Nanobody design against a Roadblock/LC7 domain-containing protein

The target is a Roadblock/LC7 domain-containing protein from a Gemmatimonadales bacterium.

Target sequence, possibly a single domain of the protein: MSPTNAVLERVTRVPGVRGSLLISGTDGLVVAERLMDGIDGRAIAALAANLIQRLVRATAGAGMRIPTFVHLRGNTGSVLAAPGRNDLVLVALAGVDANLGLARVEMLDAVGRLA

Starting nanobody, numbered sequentially along the chain: QVQLVESGGGSVQAGGSLRLSCAASGNYLDDYIIGWFRQAPGKEREGVAALKWDGGSTYYADSVKGRFTVSLDNAKNTVYLQMNSLKPEDTALYYCAALPSLFAGRSLPADAYDYWGQGTQVTVSA

Predicted structure:
């Protein structure tokens, strides 16, 4: 099992996490994914990359640290993103009842291991 | 917000060496890539070298590999470009630039960089 697939499997096992992706932060391309059929990984990757790039520029422009974890909360669930090293961003899709605290811990640990 | 000031330019004969300095100021400089660019008269600005401030990766253009070295002095918040075996075609206005980024050691176009110094002239005579 590849290290990227092992990371995605661990994150997806968090209760309420419905899937995960590893993407390129620069161009929004999917590097690896563990998603249910019918979920458009390319659309999610493009969204996450665009959001992360904008947040990086905005926080730096304000004289702040660039973000290490991002949580988009919606009515039907959440999109979680953890920027890693080497242009990689780990993304998870979480349902409304997901264990978000554990998801964050596992995602931050995972990006540290992929360095 | 990052401010960048280049220094160390000058005139040198072919085969000689120069060291350029890029003094940086701002918060959280280790979140940045610092790139060196150059622009000769009538030509487009081109990337020469880059480093990620956290020390993990570097990039060099093919035309300068083996001759130029980029390095960092964290204590002085200064990035250096050591230029050895200089050639007349290295004559240009040299700039340092900064980009807040997660990227590692890759060539990025000049228009990706947000912060720029005013430049320092390097002239290499035959």
């Amino acid at each position: 099992m590849s290290p990227t697939n092992a990371v995605l499997e661990r994150v997806t096992r968090v209760p309420g996490v419905r899937g995960s992706l590893l993407i390129s932060g620069t161009d929004g391309l999917v590097v690896a994914e563990r998603l249910m059929d019918g979920i458009d990984g390319r659309a999610i990757a493009a969204l996450a990359a665009n959001l992360i790039q904008r947040l990086v520029r905005a926080t730096a422009g304000a004289g702040m640290r660039i973000p290490t974890f991002v949580h988009l909360r919606g009515n039907t669930g959440s999109v979680l993103a953890a920027p890693g090293r080497n242009d990689l961003v780990l993304v998870a899709l979480a349902g409304v009842d997901a264990n978000l605290g554990l998801a964050r811990v596992e995602m931050l640990d995972a990006v540290g291991r992929l360095a | 917000q990052v401010q960048l000031v280049e220094s160390g330019g000058g005139s040198v004969q072919a085969g000689g060496s120069l060291r350029l300095s890029c003094a940086a100021s701002g918060n959280y400089l280790d979140d940045y890539i610092i790139g060196w660019f150059r622009q000769a008269p009538g030509k487009e600005r081109e990337g020469v070298a880059a480093l990620k401030w956290d020390g993990g990766s570097t990039y060099y253009a093919d035309s300068v590999k083996g001759r130029f070295t980029v390095s960092l002095d964290n204590a002085k918040n200064t990035v250096y470009l050591q230029m050895n075996s200089l050639k007349p075609e290295d004559t240009a206005l040299y700039y340092c630039a900064a980009l807040p980024s997660l990227f590692a050691g890759r060539s990025l176009p000049a228009d990706a960089y947000d912060y720029w110094g005013q430049g320092t002239q390097v002239t290499v005579s035959a």

All structures here are computed, and every effect on binding is a judgment drawn from a predicted interface rather than a measurement.

The first variant combines p.Tyr28Asn in CDR1 with p.Asp54Ser in CDR2 and is predicted to bind far worse than the starting design. Tyr28 originally lies against the target's Gly63, Met64 and Arg65, while Asp54 has no stable contact. The variant cannot be placed reliably on the target, so its contacts are unknown. Losing an aromatic ring that covers this target loop is a plausible cause, though the mutations are not separated. The starting design remains the current lead.

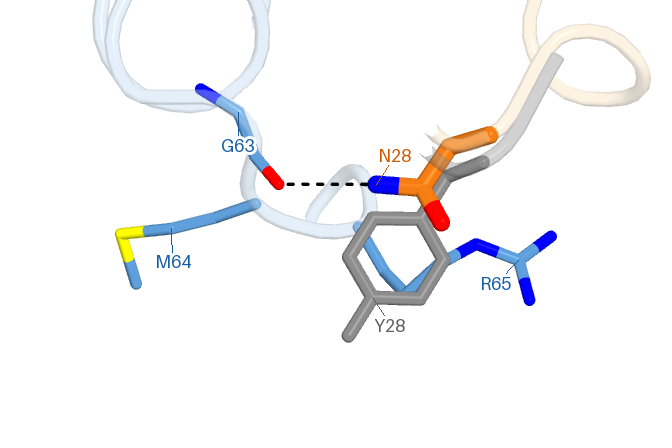
The p.Tyr28Asn site, with the old side chain in gray, the new one in orange and target residues Gly63, Met64 and Arg65 in blue. Throughout, dashed lines are the polar contacts of just the one model drawn; the text counts only contacts that most of the models share.

With p.Ala104Thr in CDR3, predicted affinity is essentially unchanged. Alanine only grazes the target's Asn86, whereas threonine hydrogen-bonds to target Asp87 through both backbone and side chain, and the binder's Phe103 gains contact with target Val89. The new bonds may simply repay the cost of taking polar groups out of water. The mutation is not kept.

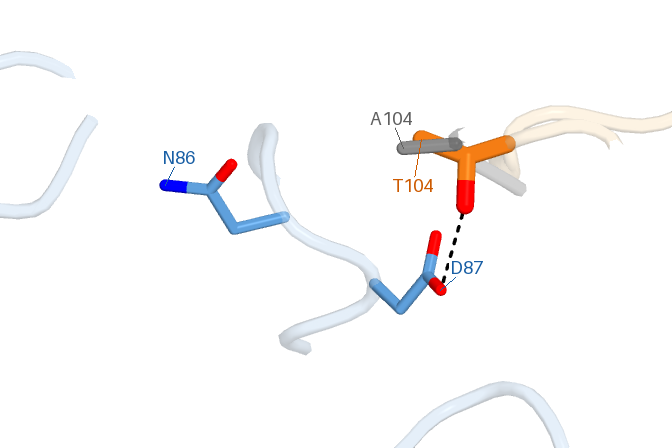
The p.Ala104Thr site beside target Asn86 and Asp87.

Pairing p.Asp30Asn with p.Tyr32Ile in CDR1 decreases predicted affinity sharply. In the current lead, Asp30 forms a salt bridge with target Arg65, and Tyr32 brushes target Ala60. The variant removes both a charge and a ring, but it yields no dependable model of the complex to show which matters. Both mutations are dropped.

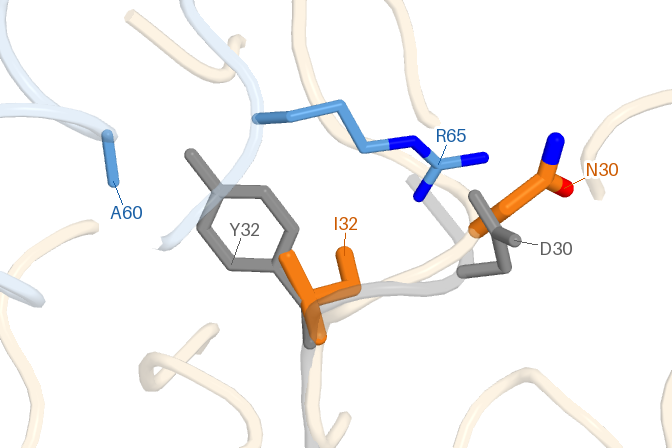
Mutations p.Asp30Asn and p.Tyr32Ile, overlaid on the earlier design's pose, with target Ala60 and Arg65.

The CDR3 variant p.Leu99Ile is predicted to bind about as well as the current lead. Leu99 has only a glancing contact with target Arg57, and isoleucine has no consistent partner. The binder's Gln1 and Tyr115 gain contacts with target Gly61, while its Pro100 loses contact with target Ala60. A conservative swap at the margin of the interface seems to matter little, and leucine stays.

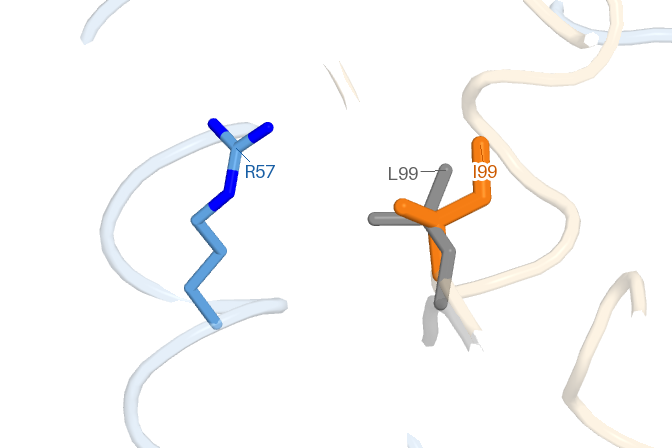
The p.Leu99Ile site near target Arg57.

When p.Tyr28Arg and p.Asp31Ser are made together in CDR1, predicted affinity decreases greatly. Asp31 normally rests against the target's Arg65 and Ile66, forming a salt bridge with the former and a hydrogen bond to the backbone of the latter. The variant's placement is uncertain, but removing an acid and replacing the Tyr28 ring with a positive side chain probably suits the area around target Arg65 poorly. Neither mutation is adopted.

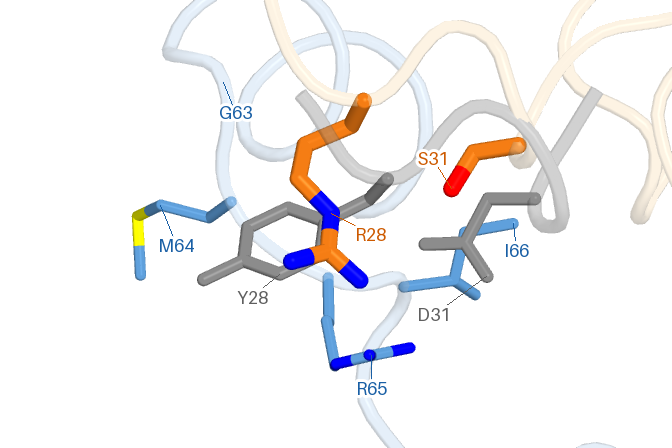
Mutations p.Tyr28Arg and p.Asp31Ser with target Gly63, Met64, Arg65 and Ile66.

The variant carrying p.Leu102Phe in CDR3 is predicted to bind better and becomes the current lead. Leucine contacts the target's Ile66 and Pro83. Phenylalanine instead fits against its Gly25, Ile52, Val56, Pro83, Asp87 and Val89, preserving the backbone hydrogen bond to Asp87. The larger ring appears to fill a mostly hydrophobic pocket where helix, strand and loops meet. Elsewhere, the binder's Phe103 settles against target Val56 and Arg57, its Tyr115 bonds to the backbone of target Gly61, and its Pro100 loses contact with target Ala60.

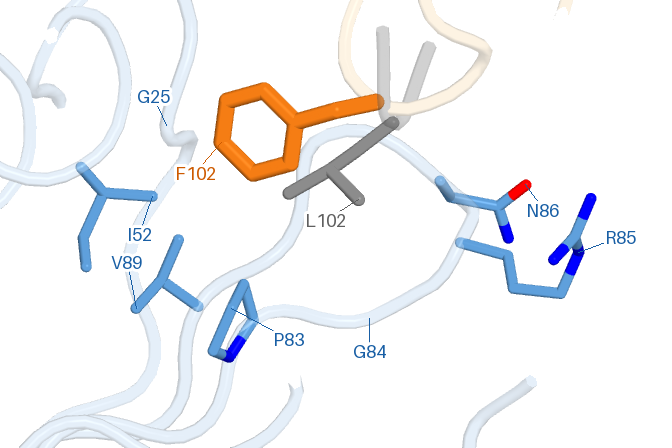
The p.Leu102Phe site among target Gly25, Ile52, Pro83, Gly84, Arg85, Asn86 and Val89.

Adding p.Pro109Arg and p.Tyr115Asn, both in CDR3, increases predicted affinity, and both are carried forward. Position 109 has no lasting target contact with either residue, and Asn115 gives up the tyrosine's hydrogen bond to target Gly61. The binder's Arg106 does gain a hydrogen bond to the backbone of target Thr26, which may reflect a shift in CDR3. Contacts at the mutated positions do not explain the gain, and neither mutation can be credited alone.

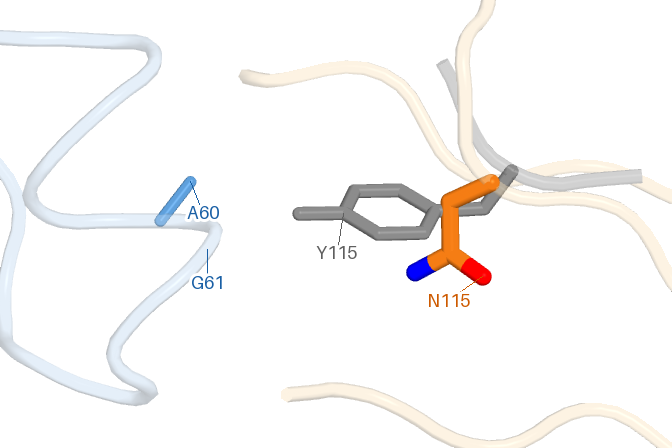
The p.Tyr115Asn site with target Ala60 and Gly61.

A variant with p.Asn27Ser in CDR1 and p.Phe102Leu in CDR3 is predicted to bind worse and is set aside. Position 27 skims target Gly63 either way. Leu102 retains the target's Gly25 and Asp87 but loses its Thr26, Ile52, Val56, Pro83 and Val89. An underfilled pocket is the likely cause, in keeping with the earlier single mutation at 102.

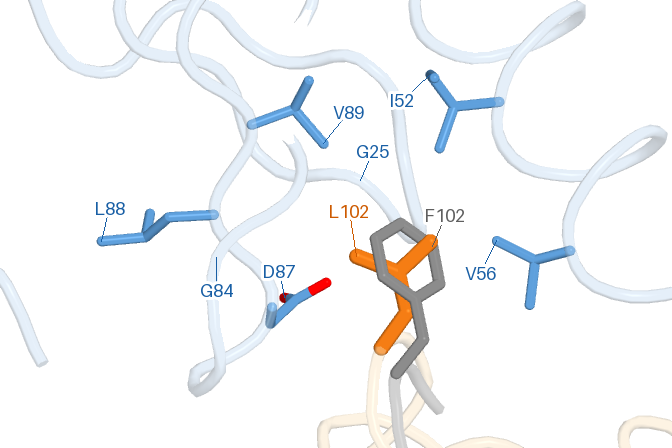
The p.Phe102Leu site with target Gly25, Ile52, Val56, Gly84, Asp87, Leu88 and Val89.

The CDR1 mutation p.Tyr32Met leaves predicted affinity about level. In the current lead Tyr32 sits against target Ala60, and methionine does the same. This small nonpolar contact apparently does not require a ring, but the swap offers no advantage and tyrosine is retained.

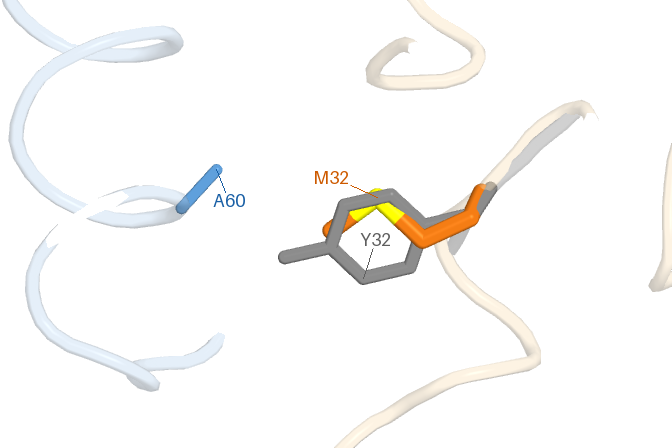
The p.Tyr32Met site next to target Ala60.

Together, p.Phe102Gly and p.Ala112Ser in CDR3 bring a large decrease in predicted affinity. Glycine has no side chain to put in the pocket and keeps only a faint contact with target Asp87, while the binder's Phe103 loses target Thr26. Ser112 preserves alanine's backbone hydrogen bond to target Arg57. The emptied pocket, perhaps with a more flexible loop, is therefore the likelier explanation. The current lead stands.

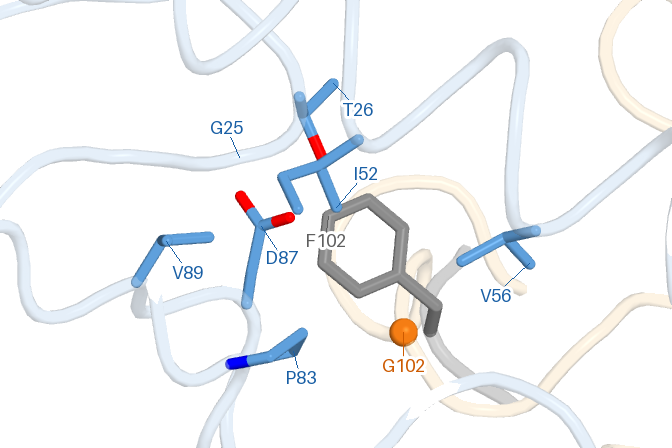
The p.Phe102Gly site with target Gly25, Thr26, Ile52, Val56, Pro83, Asp87 and Val89.

Combining p.Tyr28Asn with p.Phe102Leu gives a variant predicted to bind far worse, and it is not kept. Asn28 touches and hydrogen-bonds to target Arg65 but lacks the tyrosine's contact with target Met64. Leu102 reaches the target's Gly25, Ile52, Val56 and Asp87 but misses Thr26, Pro83 and Val89. The drop is larger than when p.Phe102Leu accompanies p.Asn27Ser, suggesting that the Tyr28 ring supplies something a hydrogen bond does not replace.

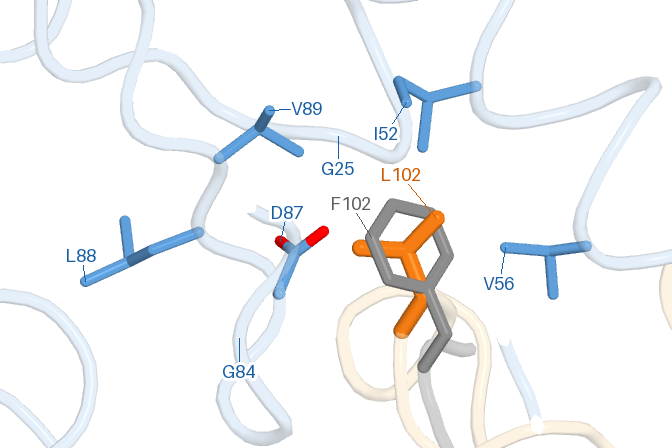
The p.Phe102Leu site in this variant, with target Gly25, Ile52, Val56, Gly84, Asp87, Leu88 and Val89.

With p.Ser101Gly and p.Phe103Leu in CDR3, predicted affinity decreases steeply. Phe103 spans the target's Thr26 and its helix residues Gln53, Val56 and Arg57, whereas leucine holds only Gln53. Gly101 loses serine's light contact with target Ile66, and the binder's Phe102 loses target Thr26. Reduced coverage of the helix could account for the result, although glycine may also loosen the loop. Both mutations are discarded.

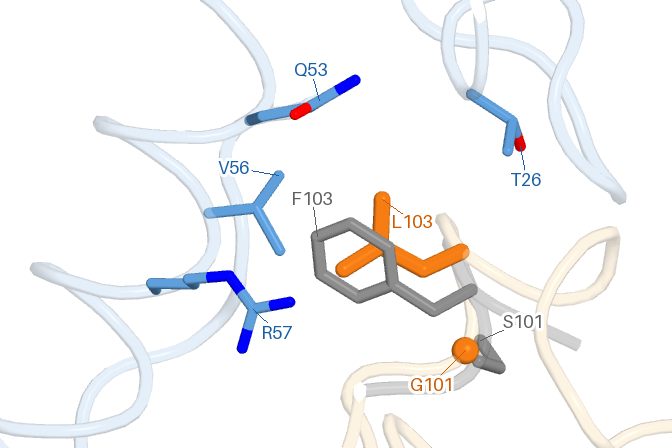
Mutations p.Phe103Leu and p.Ser101Gly with target Thr26, Gln53, Val56 and Arg57.

On its own, p.Phe103Leu is predicted to bind far worse than the current lead. Leucine merely brushes the target's Thr26, Gln53 and Arg57, and the binder's Phe102 again loses Thr26. This mutation is thus sufficient for a large predicted loss. Hydrophobicity alone seems inadequate here: the broad, flat ring probably covers the helix and helps seat its neighbor. Phe103 stays.

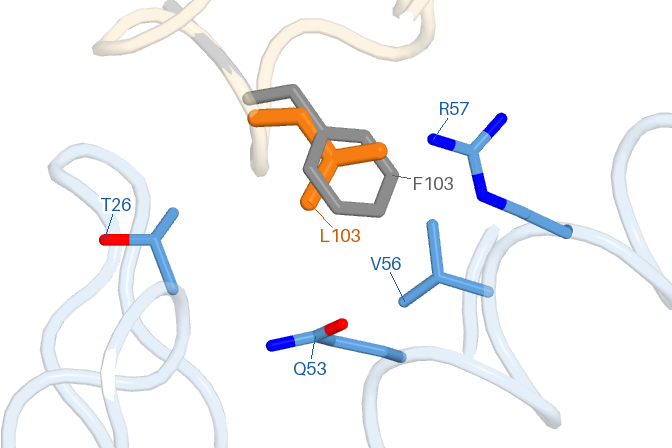
The p.Phe103Leu site facing target Thr26, Gln53, Val56 and Arg57.

For the CDR1 pair p.Asp30Ser and p.Ile33Val, predicted affinity increases, making this variant the current lead. Ser30 trades the salt bridge with target Arg65 for a slight touch, and position 33 makes no regular target contact before or after. The binder's Asp31 keeps its salt bridge to Arg65 but loses its packing against target Arg65 and Ile66 and its hydrogen bond to the Ile66 backbone. These losses do not explain the improvement, and neither mutation is tested alone.

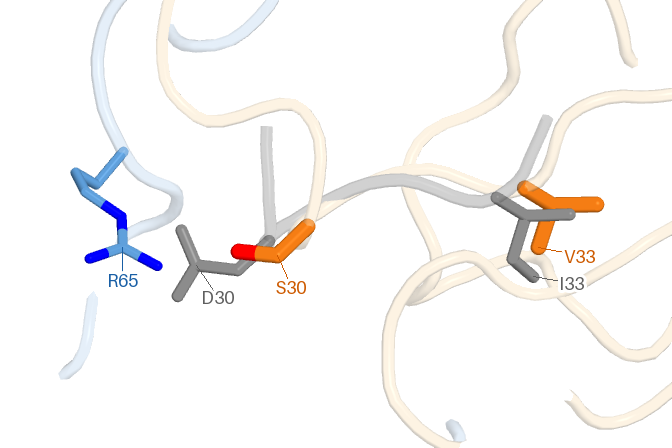
Mutations p.Asp30Ser and p.Ile33Val with target Arg65.

The variant joining p.Leu99Ile and p.Phe103Leu in CDR3 is predicted to bind much worse and is rejected. In the current lead, Leu99 grazes target Arg57 and Phe103 covers target Thr26 and the helix, but no trustworthy arrangement emerges for the variant. Since p.Leu99Ile alone is neutral in an earlier background and p.Phe103Leu alone is very costly, the missing ring is the probable cause.

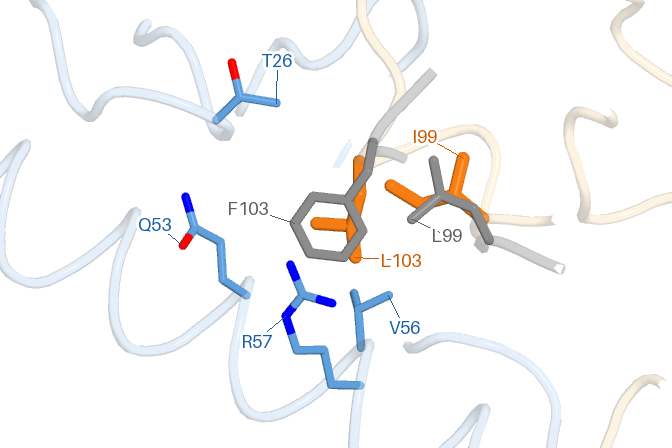
Mutations p.Phe103Leu and p.Leu99Ile with target Thr26, Gln53, Val56 and Arg57.

Introducing p.Tyr32Asp in CDR1 with p.Phe103Ile in CDR3 greatly decreases predicted affinity. The modelled complex is too uncertain to read contacts from. Aspartate puts a charge where tyrosine meets the target's nonpolar Ala60, and isoleucine may, like leucine, fail to cover the helix as Phe103 does. Either could contribute, and neither is kept.

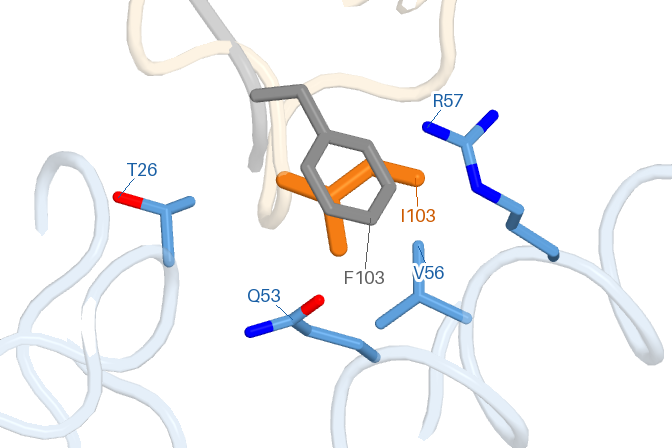
The p.Phe103Ile site, overlaid on the earlier design's pose, with target Thr26, Gln53, Val56 and Arg57.

The best design overall carries p.Asp30Ser, p.Ile33Val, p.Leu102Phe, p.Pro109Arg and p.Tyr115Asn. It is predicted to bind far better than the starting nanobody, and its interface is modelled with confidence.

Final sequence: QVQLVESGGGSVQAGGSLRLSCAASGNYLSDYVIGWFRQAPGKEREGVAALKWDGGSTYYADSVKGRFTVSLDNAKNTVYLQMNSLKPEDTALYYCAALPSFFAGRSLRADAYDNWGQGTQVTVSA

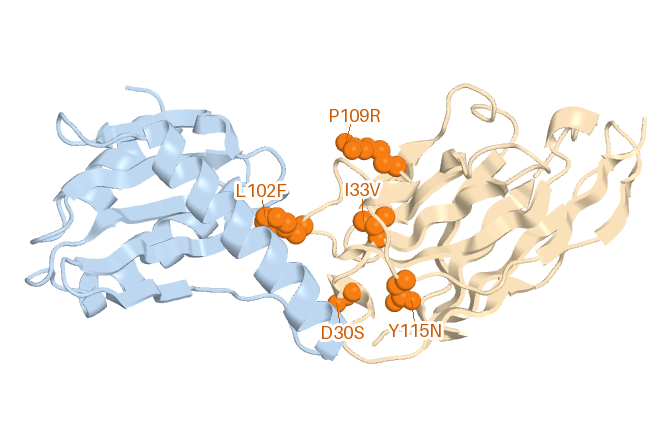
The whole final complex, with the target in pale blue, the binder in pale orange and side chains that differ from the start as orange spheres.

Against this target, the predictions favor adjacent aromatic rings in CDR3. Phe102 fills the pocket lined by the target's Gly25, Thr26, Ile52, Val56, Asp87 and Val89, while Phe103 covers its Thr26, Gln53, Val56 and Arg57. Single mutations support phenylalanine over leucine at both positions. Around them, Pro100 rests on target Val56, Arg106 bonds to the backbone of target Thr26, and the Ala112 backbone bonds to target Arg57. Arg106 also lies near that arginine, a possible repulsion that remains untested.

In CDR1, the predictions favor keeping Tyr28 against target Met64 and Arg65 and an acid at 31 to pair with Arg65, though this evidence comes from paired mutations. Position 32 accepts tyrosine or methionine against target Ala60, and the salt bridge from position 30 appears dispensable, at least alongside Val33. Extra hydrogen bonds from position 104 bring no predicted gain. The changes to avoid are smaller or aliphatic side chains at 102 and 103 and, less certainly, loss of the ring at 28 or a charge at 32.